# A two-helix minibinder against an endolysin

We start with a 79-residue minibinder that lays two helices across a largely helical face of its target, an endolysin. Every structure and binding outcome here is predicted from models of the complex, not measured.

Here is the target: MSKIVTITAGHSNVDPGAVNGKVTEASLAVLFRNAVASYLRNYGYTVRTDGVGSDNQSLNEAIKLIKGSAVAIEFHMNASSNKTAKGVETIALPKDKVLAQKLSQGVAKIMGSPIRGDNGWIDQSQSARGKLGYINAGGLILELEFISNDEKLKQFQDTYWTVAKQVALDIHQYLGG

And here is the starting design: QSPSSSSRSRRERALQRMFFQALDIIARLQFLQARRSRSSSSSSSSDEDREIDREIRDLRRELKKLMDRMEKLIERLAQ

On the binder's first helix, E12, L15 and Q16 gather around target W161, while F19 sits among target L28, L31, Q157 and Y160. On the second helix, L63 and M67 meet the target loop around S54, and I74 and A78 rest against target Y39. Each candidate is built from, and compared with, the best design so far, which we call the parent.

## Around target W161 and the loops

We begin with E12M+M67H+E75S. In the parent, E12 lies against target W161, M67 covers target G53 and S54, and E75 grazes target N42. The prediction, in summary: a large setback. The candidate has no reliable pose, so contacts cannot tell us which mutation is responsible.

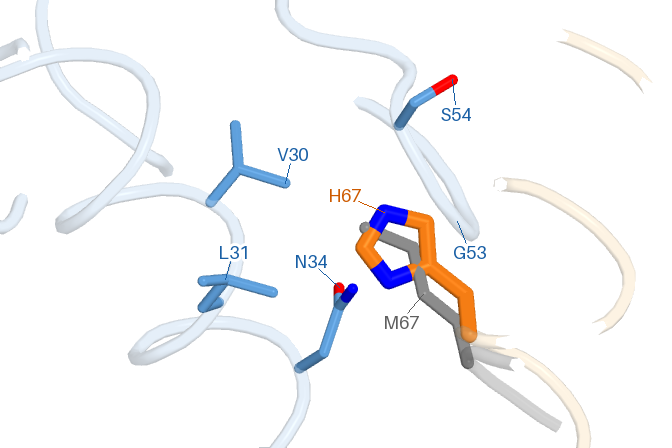
M67H beside target L31, G53 and S54, with the old side chain gray, the new one orange and target residues blue. The close-ups each come from a single predicted structure, whose polar contacts are dashed; the description keeps to bonds found in a majority of the models.

Next comes L15V+A27F+Q30R. Binder L15 leans on target W161, while A27 and Q30 only brush target K22 and T24. This candidate's predicted binding outperforms the parent's, and we carry all three mutations forward. V15 touches target Y160 as well as W161, and F27 and R30 settle against target K22 and T24. The two longer side chains plausibly close a gap to that loop, though we cannot credit any single mutation. Elsewhere, binder M67 reaches target L31, and the backbone of A78 hydrogen-bonds to target N42.

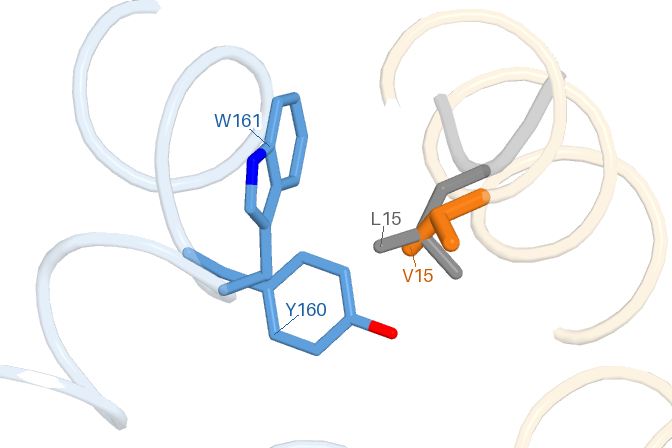
L15V beside target Y160 and W161.

Now consider E12M+F20L+L63A. Binder E12 both touches and hydrogen-bonds to target W161, F20 meets target Q157, and L63 meets target S54. When these mutations enter the parent, predicted binding declines sharply. No dependable pose emerges. Losing a hydrogen bond while trimming two contacting side chains may remove too much at once.

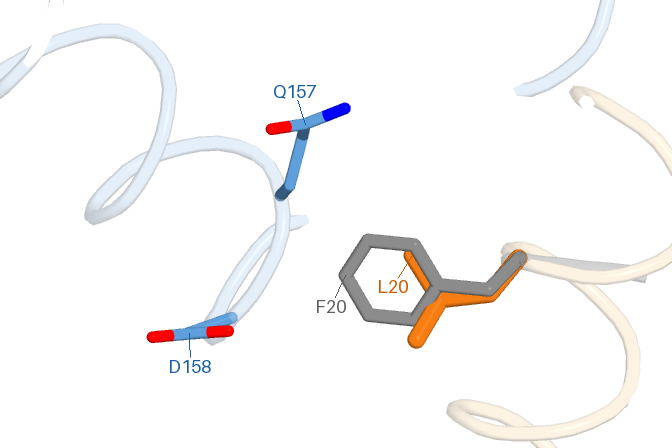
F20L, overlaid on the parent's pose, near target Q157 and D158.

Take V15H+E71Q+L77F. V15 sits against target Y160 and W161, E71 skims target S38 and R41, and L77 skims target Y39, W161 and K165. The combination is a large predicted loss for binding. Yet H15 adds a hydrogen bond to target Y160, and F77 presses against W161. The contacts don't explain this result, though two new rings might crowd the tryptophan.

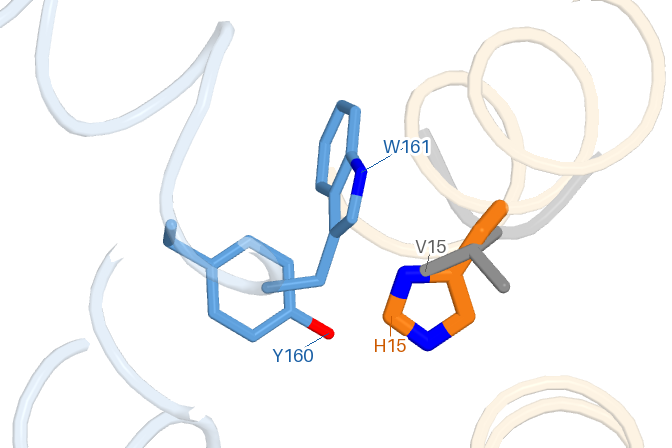
V15H next to target Y160 and W161.

## The target helix from S27 to Y39

Our next candidate is I26M, where the binder's isoleucine rests on target S27. In summary, a predicted improvement, and this becomes the parent. M26 keeps that contact and also reaches target L31, which binder M67 gives up. Methionine is longer than isoleucine and unbranched, which probably lets it extend onto the leucine's nonpolar surface.

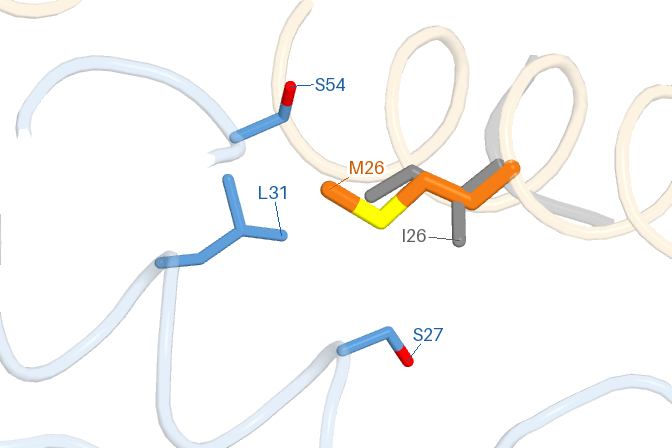
I26M with target S27, L31 and S54.

The same substitution on the second helix is I74M. This isoleucine lies across target A35, S38 and Y39. The candidate's modelled binding parallels the parent's, so I74 stays. M74 exchanges target S38 for W161, and binder M67 regains target L31, apparently an even trade.

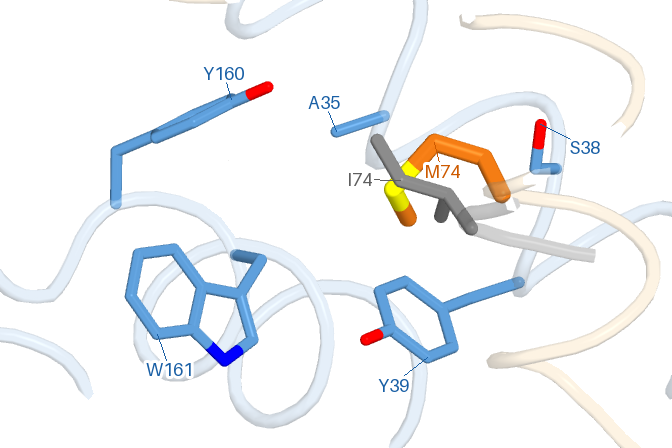
I74M among target A35, S38, Y39 and W161.

What about E12M+V15M+M26F? Binder E12 and V15 share target W161, V15 also meets target Y160, and M26 spans target S27 and L31. With these mutations in the parent, computed binding declines steeply. The binder cannot be placed with confidence. A rigid ring may fit poorly where methionine can bend, but the changes beside W161 are equally suspect.

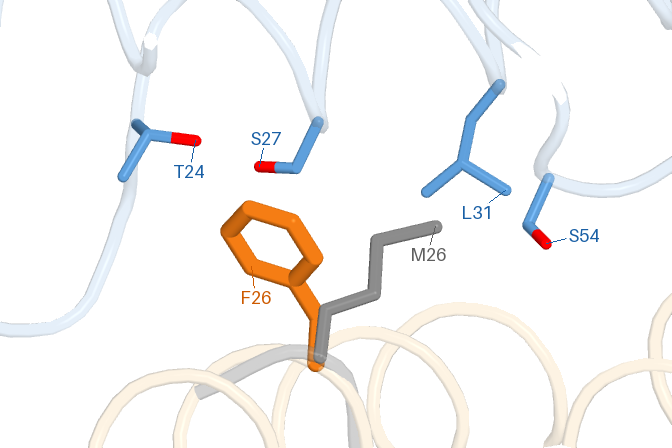
M26F, overlaid on the parent's pose, near target T24, S27 and L31.

## The binder's first helix and its neighbours

S9E changes a binder serine that has no lasting contact with the target. It is predicted to be binding-neutral, and we keep the parent. The glutamate finds no steady partner either, which probably explains why its charge matters so little.

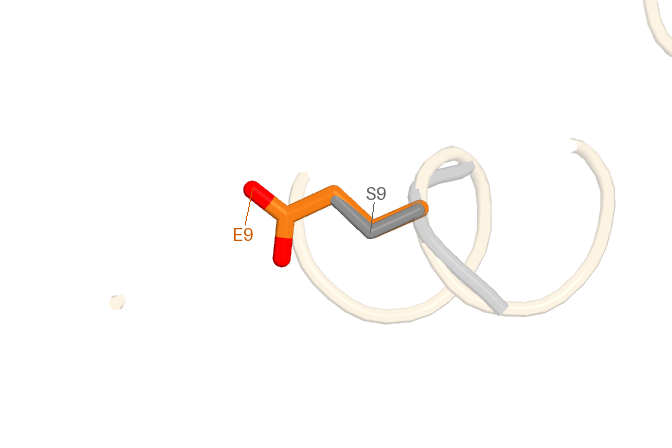
S9E, with no target residue close enough to draw.

Then we have F19T+A34R+I74M. F19 nestles among target L28, L31, Q157 and Y160, A34 has no steady contact, and I74 covers target A35, S38 and Y39. The computed summary: a neutral change, which we do not carry forward. T19 retains only target Y160, but hydrogen-bonds to it. R34 stays free, and M74 again reaches target W161. Binder V15, F20 and A22 lose contacts, while L23, R30 and M67 gain some. The hydrogen bond and this rearrangement may offset the missing ring.

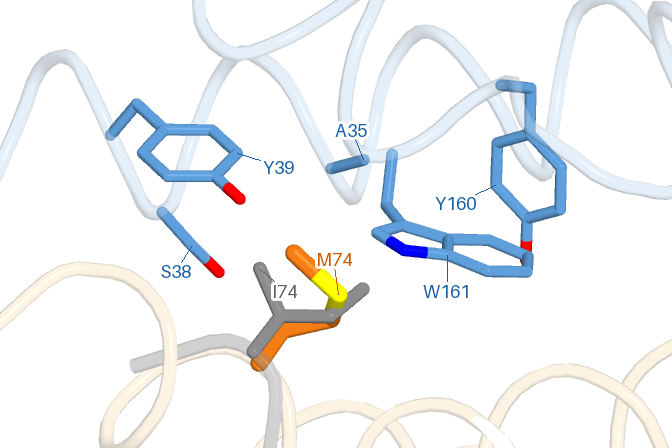
I74M in this combination, beside target A35, Y39 and W161.

Turn to E12I+M70Y+A78T. E12 touches target W161, M70 touches target L31, and A78 tucks against target Y39 and N42. This set is a heavy loss for predicted binding. I12 still meets W161, Y70 reaches target Y160 and hydrogen-bonds to the L31 backbone, and T78 keeps its backbone hydrogen bond to N42 but no longer packs there. Meanwhile, binder V15 leaves W161, and Q16 loses its hydrogen bond to target D158. That loosening may outweigh the gains, even though binder R8 moves away from the like charge of target K165.

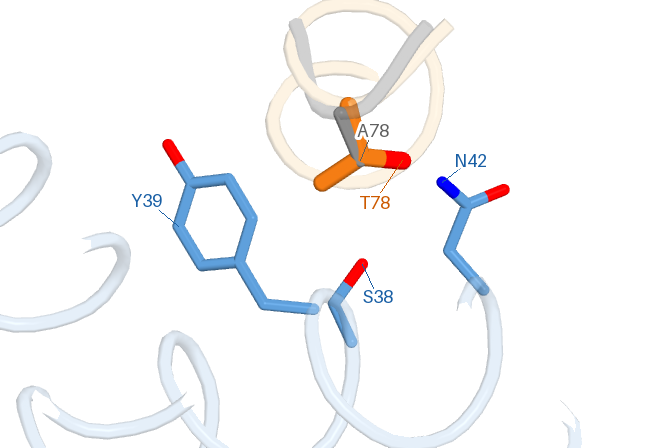
A78T beside target S38, Y39 and N42.

With S37V, we move far along the binder's first helix, to a serine without a regular target partner. When valine is introduced, expected binding holds steady, and the parent stands. V37 also stays clear of the target, so its nonpolar surface presumably has nothing to cover.

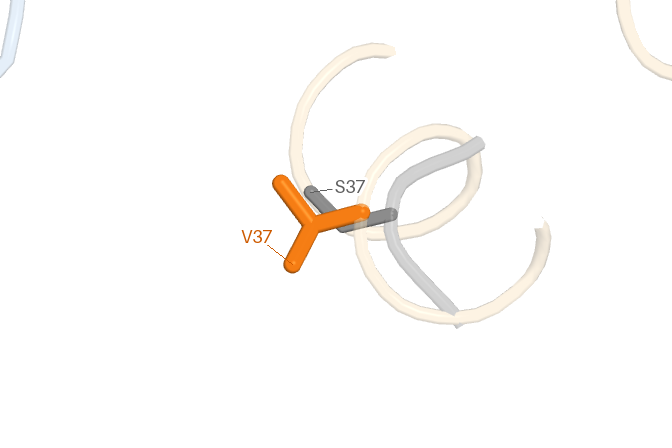
S37V, with no target residue within drawing distance.

## From target L31 to the edges of the site

F19D replaces the binder ring lying among target L28, L31, Q157 and Y160. This mutation is a major predicted loss for binding, and it leaves no convincing pose. Threonine is tolerated here, at least in combination, so losing the ring seems an incomplete explanation. More likely, a charged group pays dearly for shedding water beside the leucines.

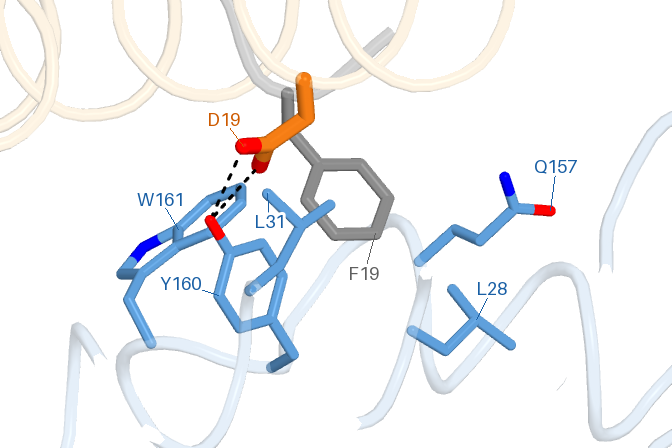
F19D among target L28, L31, Q157 and Y160.

Now to M26V+A78Y+Q79I. M26 contacts target S27 and L31, A78 sits against target Y39 and N42, and Q79 just grazes N42. Summing up the prediction: a severe setback. Without a trustworthy pose, we can only suggest that valine gives up methionine's reach, or that tyrosine overfills the alanine's space.

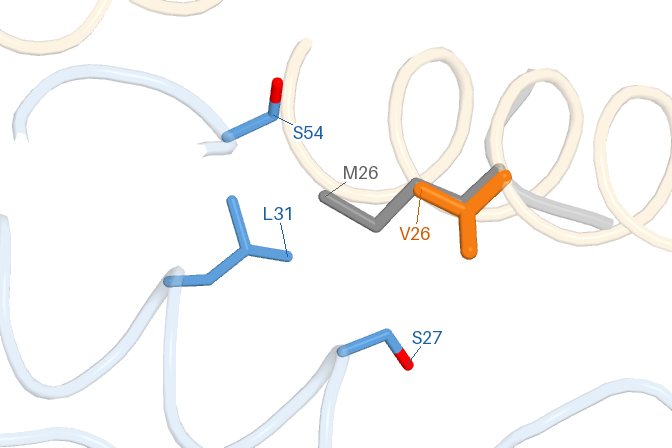
M26V, overlaid on the parent's pose, near target S27, L31 and S54.

E12F+F27Y+R30V alters the binder residues resting on target W161, K22 and T24, respectively. In predicted binding, this candidate underperforms the parent by a wide margin. It finds no settled position, perhaps because both ends of the first helix's contact surface are disturbed together.

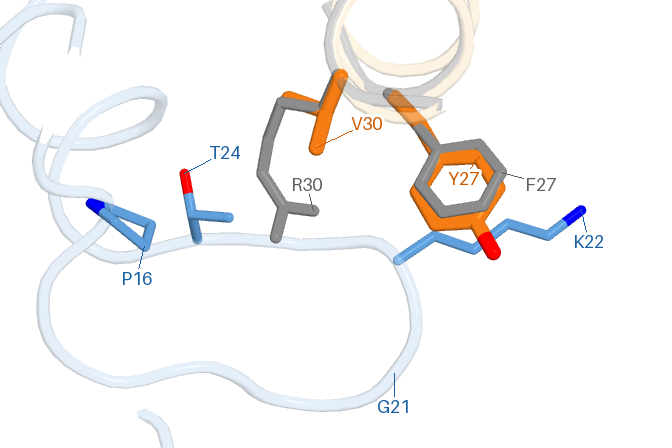
R30V and F27Y, overlaid on the parent's pose, near target P16, K22 and T24.

F19R puts arginine where the binder's phenylalanine meets target L28, L31, Q157 and Y160. When it enters the parent, modelled binding declines drastically, and no reliable pose remains. Arginine and aspartate differ in length and sign, so their shared result suggests that this site tolerates charge poorly.

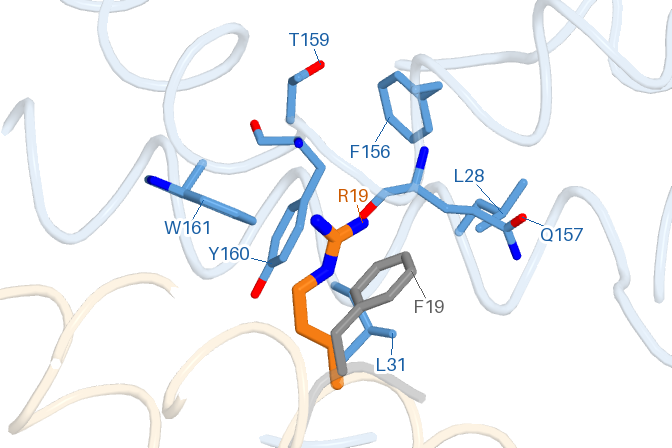
F19R, overlaid on the parent's pose, among target L28, L31, Q157 and Y160.

## The whole interface

The best design overall carries L15V+I26M+A27F+Q30R. It is predicted to bind far better than the start, and its interface is modelled with confidence.

Here is its sequence: QSPSSSSRSRRERAVQRMFFQALDIMFRLRFLQARRSRSSSSSSSSDEDREIDREIRDLRRELKKLMDRMEKLIERLAQ

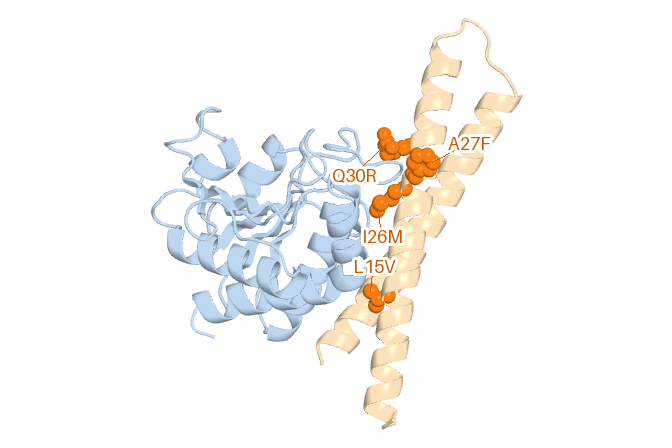
The final complex, with the target pale blue, the binder pale orange and the side chains that differ from the start as orange spheres.

So what does this target want? At the centre, the predictions favor uncharged side chains over target L28 and L31: binder F19, A22 and L23, with a long, flexible methionine at 26. Toward target K22 and T24, they favor the reach of F27 and R30, whose benefit appears only as a package with V15.

Around target W161, the favored binder residues are E12, a compact V15, and Q16, which hydrogen-bonds to target D158. Every candidate replacing E12 fares far worse, though none changes it alone. On the second helix, nonpolar L63, M67 and M70 cover target S54 and L31, and E71 forms a salt bridge with target R41. Position 74 accepts isoleucine or methionine, and a small A78 fits against target Y39 and N42.

The predictions argue most clearly against either charge at binder position 19, and more tentatively against large rings at 15, 26 and 78. They show no gain from the mutations at 9 and 37, which make no steady contact with the target.